The target is the histidine phosphotransferase ChpT from Roseobacteraceae, possibly just one domain of it: MTSYTAKLASLIASRICHDLISPVGAIANGLELMSLGGASNGGPELALVTESCDYASARIRFFRIAFGAATDKAMVSRNEVVAVLQTLGAAGRVSYDWAPGGDLPRREVQLALLALQCVEAALPRGGEICIEYQPGHWSVTGLSDRIAPDPAQWQQMERIAVAPVPESEEPVVAPNHVQFVLLPLLARELGRRPAVEEAKGRLTLTV

The starting design is a 74-residue minibinder: DDDDDDDDDDDRIEELMEILEDLLKEIFEFFDDLEDFEGFAFSRIFKEEFKEAFKKFTRGNPLAGRVFSKIFRL

Backbone model:
């Protein structure tokens, strides 16, 4: 017997597996090249392996916060969040600007990282994401020459935000878009409601 | 005696294999954490999916194969 929550966990794990295969494969390929070509220089292969390990570890830490079970008492270090986002940003097409100055409750950081993923999905060519916090309020802004939100995903987020989802339902979401289900569920649990505003070259998600 | 480069390469390769080993452990520990939410075997399905993808990317790589066997116990 499989609950709605269990089906969501399955989608999350599929997302994680899919996202981690590439950097793990790059590490394995780098090791193969080192064993075959010898390490007469070794610089490019070592750099590839090192960067891929850093990326994979940063991605895992990101997923532990964004998708993991959080206790109400856990705090998340500002320095850890910034380091994770810097590593992910250096490897990708999005740069992150994390404005909060101190450590925050894990559920607050979880909410921000889910919102961040929703905004990132609207930036098909990358850009910048600015994450700002005031007590009980996140403002996550994507800046890009191209803003392209998928109306179906943002409408699903709004539907879930305003009405309970029965445990007997199945999530209607692809693994790479699971954040659009998780964000409104967590926000409702915390007594908050996501809202989105689009303007030329920017999209702001508040929660 | 001409082993200085070979020793450095062996140390470098062993260090990188350890890094991959630690990463695979971290991934599987995370999958185990997901299983604890429902007390059911969802992590088994994801571990198998990940093992198959890893085998595909590392076909013919004996170093990766040794790390895989050590971490996944087969």
């Amino acid at each position: 017997m499989t609950s709605y929550t269990a089906k969501l966990a399955s989608l999350i794990a599929s997302r994680i597996c899919h996202d981690l295969i590439s950097p793990v494969g790059a590490i394995a390929n780098g090791l193969e090249l080192m064993s075959l070509g010898g390490a007469s220089n070794g610089g490019p292969e070592l750099a590839l392996v090192t960067e891929s390990c850093d990326y994979a570890s940063a991605r895992i830490r990101f997923f532990r916060i964004a998708f993991g079970a959080a206790t109400d008492k856990a705090m998340v270090s500002r320095n850890e969040v910034v380091a994770v986002l810097q590593t992910l940003g250096a490897a990708g097409r999005v740069s992150y600007d994390w404005a909060p100055g101190g450590d925050l409750p894990r559920r607050e950081v979880q909410l921000a990282l889910l919102a961040l993923q929703c905004v990132e999905a609207a930036l098909p060519r990358g850009g910048e994401i600015c994450i700002e916090y005031q007590p009980g309020h996140w403002s996550v802004t994507g800046l890009s020459d191209r803003i392209a939100p998928d109306p179906a995903q943002w409408q699903q987020m709004e539907r879930i935000a305003v009405a309970p989802v029965p445990e007997s339902e199945e999530p209607v979401v692809a693994p790479n878009h699971v954040q659009f289900v998780l964000l409104p569920l967590l926000a409702r649990e915390l007594g908050r409601r996501p809202a989105v505003e689009e303007a030329k070259g920017r999209l702001t998600l508040t929660v | 005696d001409d082993d200085d480069d070979d020793d450095d390469d062996d140390d470098r390769i062993e260090e990188l294999m350890e890094i991959l080993e630690d990463l695979l452990k971290e991934i599987f520990e995370f999958f185990d954490d997901l299983e604890d939410f429902e007390g059911f075997a969802f992590s088994r399905i994801f571990k198998e999916e990940f093992k198959e993808a890893f085998k595909k990317f590392t076909r013919g790589n004996p170093l990766a194969g040794r790390v895989f066997s050590k971490i996944f116990r087969l």

The site is a largely nonpolar helical surface. One stretch of the target runs from A6 to S35 and includes I16, C17, I21, V24 and L31, while another supplies C53, A56, I60 and R64. The binder lays its first two helices across them. All structures and changes in binding described here come from computation, and none has been measured.

The first mutant changes L to F at binder position 20, and the calculation is indifferent. In the first helix, L20 rests against the target's I27. The larger ring also reaches the target's V24, A28 and L31, but the binder's F50 loses contact with the target's L20. The gain and loss may cancel, and the starting design remains the running best.

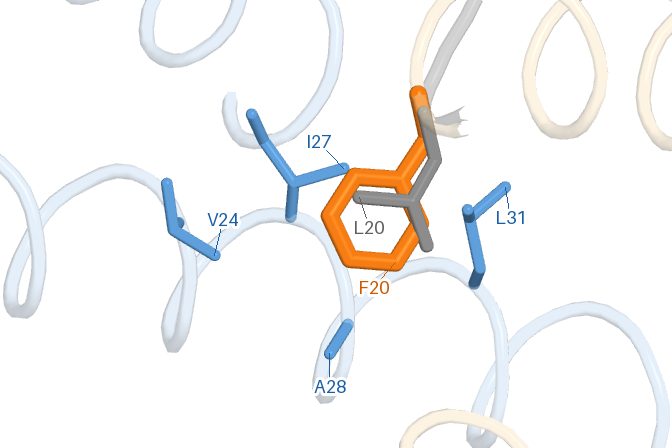
L to F at position 20, with the old side chain in gray, the new one in orange and the target's V24, I27, A28 and L31 in blue. Each close-up shows one of several predicted models, with close polar atoms joined by dashes; some don't hold up in repeat predictions, and the text doesn't count them.

Changing R to H at position 12 and A to F at position 53 is predicted to destabilize the complex. R12, in the first helix, lies against the target's M34 and L46, and A53, in the second, meets the target's I21. The mutant has no reliable pose to inspect. Histidine may lack the reach, or phenylalanine may lack the room.

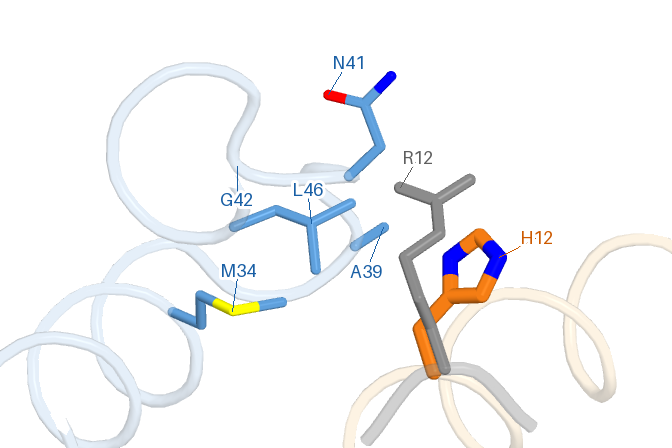
R to H at position 12, near the target's M34, A39, G42 and L46.

E to W at position 26 with F to W at position 30 is strongly disfavored. Binder E26 touches the target's I60 and makes a backbone hydrogen bond with its R64, and F30, a turn away, sits among the target's I16, F63 and R64. No convincing binding mode emerges. Two tryptophans so close together could simply be too bulky.

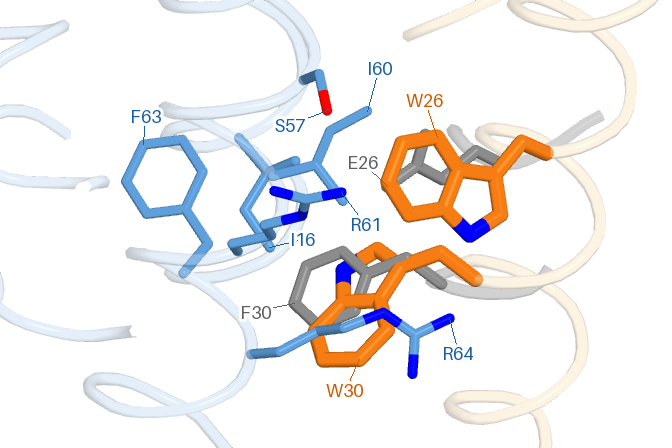
E to W at position 26 and F to W at position 30, beside the target's I16, I60, F63 and R64.

F to T at position 46, on its own, is predicted to destabilize the complex greatly. This second-helix ring covers the target's S10 and A13, and the mutant cannot be placed with confidence. Lost coverage could matter in this design, as could threonine's polar, branched side chain, which suits helices poorly.

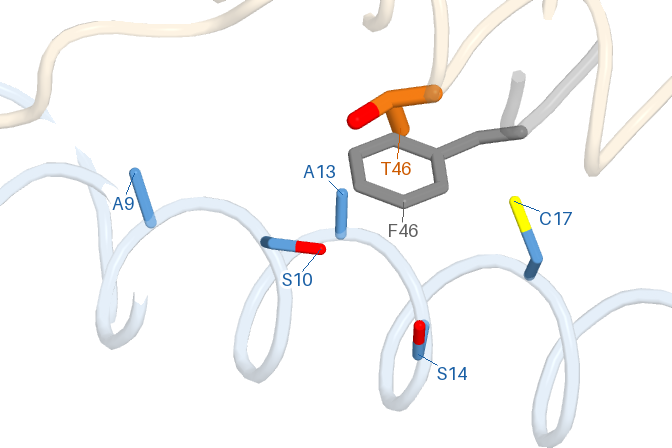
F to T at position 46, facing the target's S10, A13 and C17.

Pairing I to M at position 19 with E to K at position 26 leaves predicted stability about the same. Binder I19 touches the target's C53, and the longer methionine adds V49 and T50. K26 gives up the hydrogen bond to the target's R64 and only grazes its S57 and I60. Either the effects offset or both are small, and neither substitution is kept.

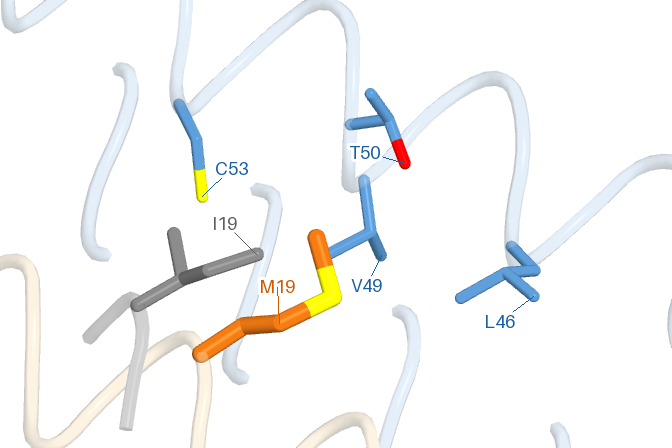
I to M at position 19, with the target's V49, T50 and C53.

The calculation disfavors L to N at position 23 combined with F to E at position 37. Binder L23 sits on the target's A56, while F37 is in a loop with no lasting target contact. The mutant's pose is uncertain. A polar amide facing a nonpolar patch is a plausible cause, though the loop substitution may contribute.

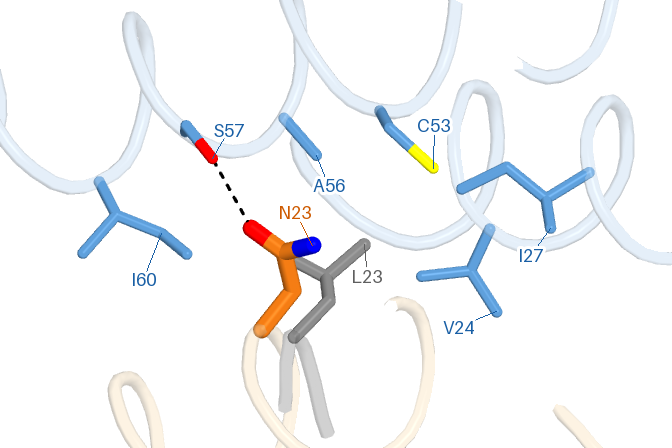
L to N at position 23, among the target's I27, C53, A56 and I60.

A large predicted destabilization follows L to V at position 20 and F to Q at position 30. Valine shortens the side chain that meets the target's I27, and glutamine replaces the ring against the target's I16, F63 and R64. With no dependable pose, the loss of nonpolar surface at one or both positions is only a likely explanation.

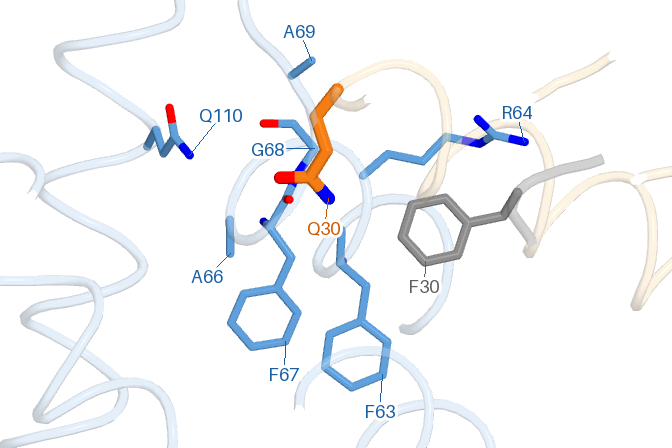
F to Q at position 30, with the mutant laid onto the earlier design's pose near the target's F63, R64 and F67.

L to P at position 23 is disfavored, and no clear pose results. Proline cannot donate a backbone hydrogen bond, so it probably distorts the first helix just where leucine meets the target's A56.

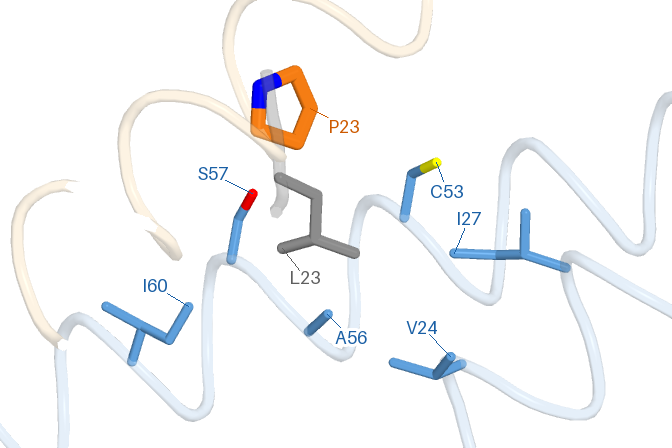
L to P at position 23, opposite the target's C53, A56 and I60.

E to K at position 49 together with L to A at position 63 is predicted to be heavily destabilizing. Binder E49, in the second helix, lies against the target's C17, and L63, in the third, brushes the target's L31 and S35. The mutant finds no settled position, and the charge reversal cannot be separated from the trimmed leucine.

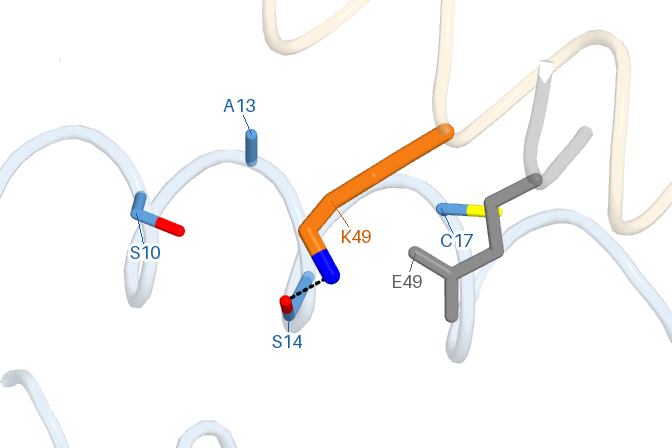
E to K at position 49, near the target's S10, S14 and C17.

I to T at position 13 is neither favored nor disfavored. The isoleucine touches the target's M34, whereas threonine only skims the target's L31. This first-helix contact appears dispensable, and the running best is still the starting design.

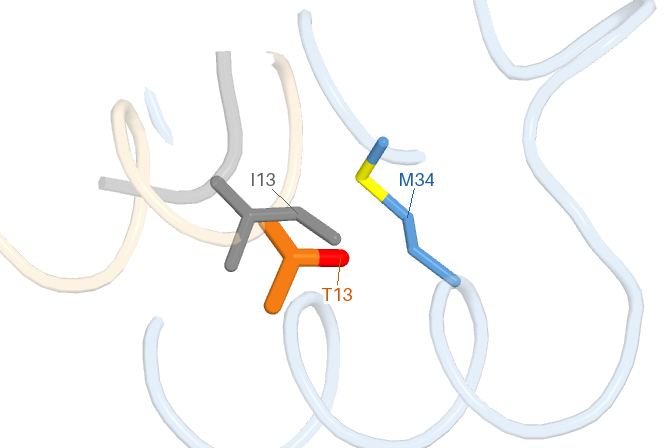
I to T at position 13, beside the target's M34.

D to F at position 36 with F to H at position 57 is predicted to stabilize the complex. Binder D36, in a loop, has no persistent target contact, but phenylalanine there reaches the target's I12 and F67. In the second helix, H57 keeps the old ring's contact with the target's I21 and loses G25. Binder L63 also settles against the target's S35. The new nonpolar loop contact is an appealing explanation, although neither substitution is tested alone. Both enter the running best.

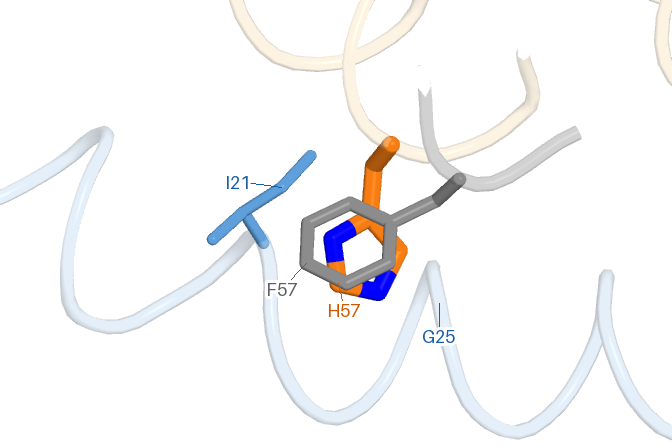
F to H at position 57, next to the target's I21 and G25.

On this new background, L to M at position 23 plus E to P at position 35 is disfavored. Methionine meets the target's A56 just as leucine does, and the loop proline, like the glutamate, barely reaches the target near A69. Binder L20, F36 and F54 gain contacts, but M17 leaves the target's L31, I19 leaves its C53, and E26 loses a hydrogen bond that the running best makes to its S57. Proline may be stiffening the loop awkwardly, but the cause is not isolated.

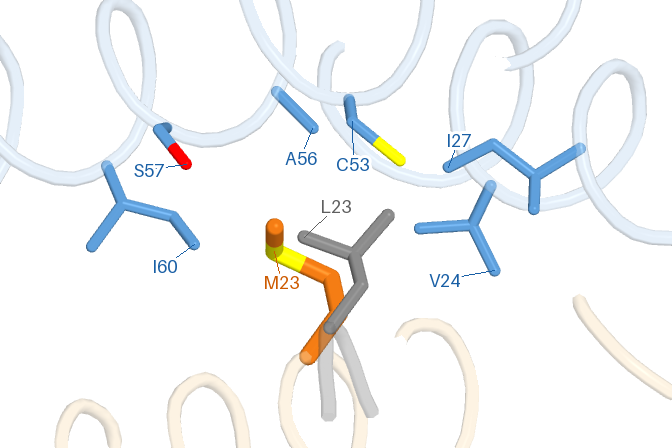
L to M at position 23, with the target's I27, C53, A56 and S57.

The mutant with A to F at position 64 is predicted to destabilize the complex. This third-helix alanine only just touches the target's A28, and the ring presses on both A28 and L31. Meanwhile, binder N61 loses its hydrogen bond to the A28 backbone, and M17 and F50 lose the target's L31 and V24, respectively. The extra bulk seems to push its neighbors out of place.

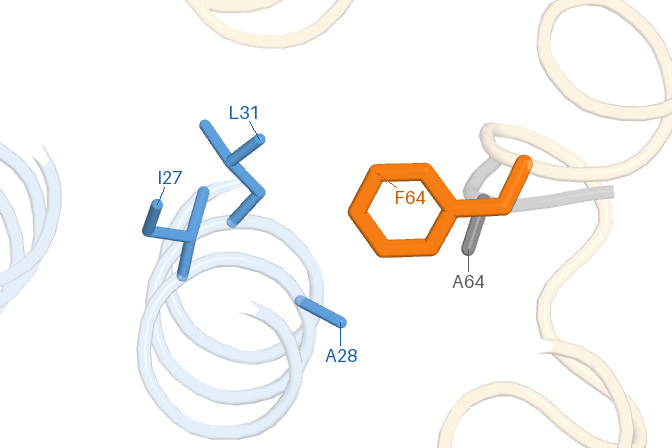
A to F at position 64, against the target's I27, A28 and L31.

R to E at position 12 and F to M at position 37 make little difference to the calculation. Glutamate keeps arginine's contact with the target's M34 but drops G42, and methionine meets the target's T5, as F37 now does. The charge at position 12 seems to matter little in this design. Neither substitution is carried forward.

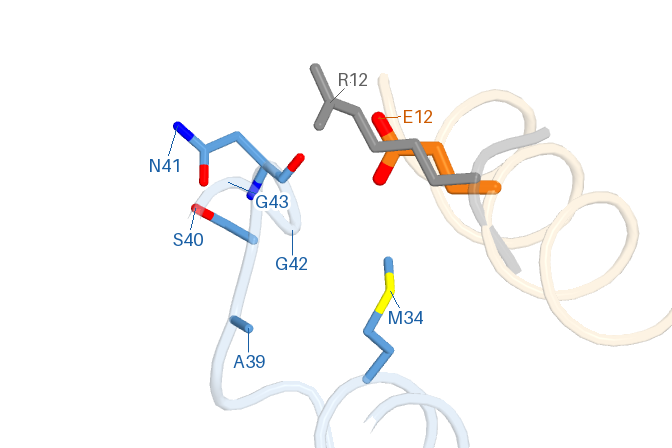
R to E at position 12, near the target's M34, A39 and G42.

The calculation strongly disfavors I to V at position 13 with E to W at position 49, and offers no trustworthy pose. Binder I13 touches the target's M34, while E49 now hydrogen-bonds to the target's S14 and lies against its C17. Since position 13 tolerated threonine earlier, suspicion falls on the tryptophan, which is bulky and cannot accept that hydrogen bond.

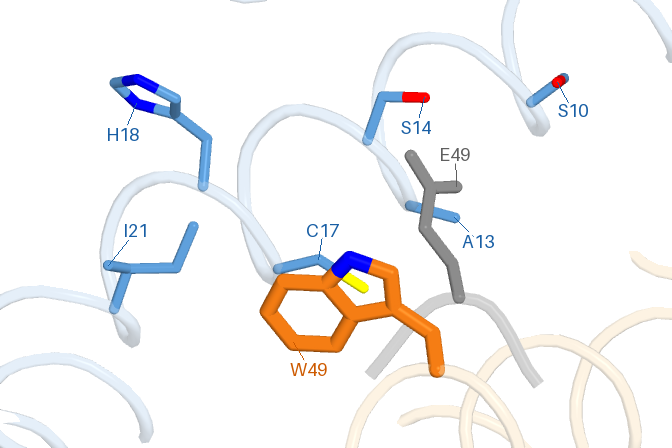
E to W at position 49, among the target's S14, C17, H18 and I21.

L to M at position 23 with F to A at position 46 is predicted to stabilize the complex greatly, and both join the running best. Where leucine meets only the target's A56, methionine now stretches across its I27, C53 and A56. Alanine gives up the ring's hold on the target's A13 and only grazes A13 and C17. Binder F42 gains the target's I12, F36 its A69 and L20 its A28. Binder I19, E26 and L63 lose their links to the target's C53, S57 and S35, respectively.

M23 was disfavored alongside P35, and shrinking position 46 to threonine was strongly disfavored in the starting design, so context seems to matter. Alanine suits a helix better than threonine does and may let the binder settle differently, but the credit belongs to the pair.

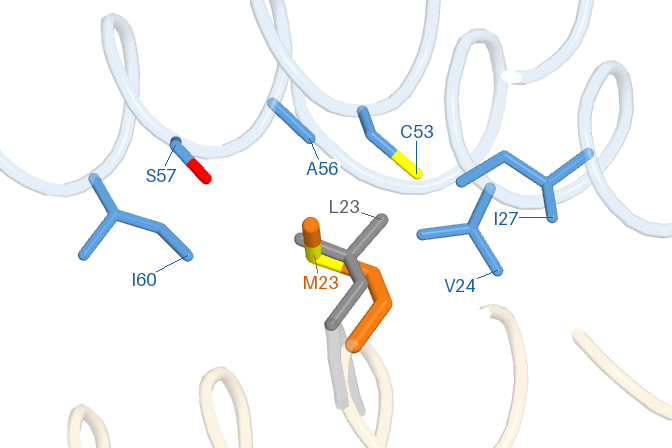
L to M at position 23, shown with the target's I27, C53, A56 and I60.

L to I at position 63 is favored by the calculation and is kept. Leucine touches the target's L31, and isoleucine spans L31 and S35. The first helix shifts its contacts as well: R12 gains a hydrogen bond to the target's M34 backbone, and L16 and I19 trade the target's V49 for its S35 and L31, respectively, while M17 leaves L31. A change of shape at constant size apparently improves the fit around this end of the target helix.

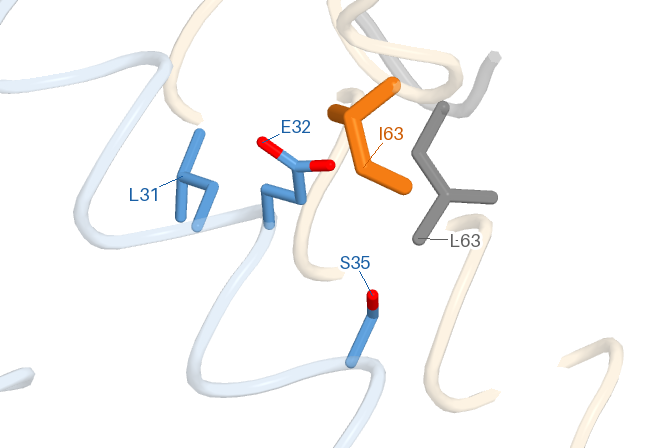
L to I at position 63, beside the target's L31, E32 and S35.

That mutant is the best design overall, strongly favored over the start and with a confidently predicted interface. It carries M23, F36, A46, H57 and I63: DDDDDDDDDDDRIEELMEILEDMLKEIFEFFDDLEFFEGFAFSRIAKEEFKEAFKKHTRGNPIAGRVFSKIFRL

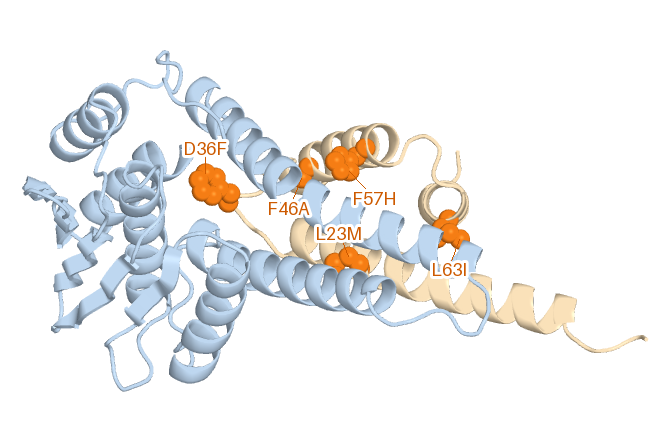
The final complex, with the target in pale blue, the binder in pale orange and the side chains that differ from the start as orange spheres.

The predictions favor a binder that covers this target with well-fitted nonpolar side chains. In the final model, binder F30 and F31 meet the target's I16, F50 and F54 cover its I21 and V24, and F40 and F42 lie near its A9. Aliphatic L16, I19 and I63 surround the target's L31. Flexible M23 reaches the target's I27, C53 and A56, and is favored when paired with a small A46. F36 and H57 are also favored as a pair, although F36 has no steady contact in the final model.

Polar side chains finish the interface where they have partners. Binder E49 hydrogen-bonds to the target's S14, E26 to its S57, N61 to its A28 backbone and E32, and R12 to its backbone at M34, G38 and A39, while D33 forms a salt bridge with its R64. Of these, E49 looks the most worth preserving, since replacements at positions 12 and 26 can be tolerated.

The calculation argues against proline at position 23, a large ring at 64 and, at least in the starting design, threonine at 46. With less certainty, because the substitutions came in pairs, it also discourages a polar residue at 23, a ring at 53 and replacing F30 or E49. Extra contacts at one position are not enough, and the favored designs are those in which the surrounding interface can accommodate them.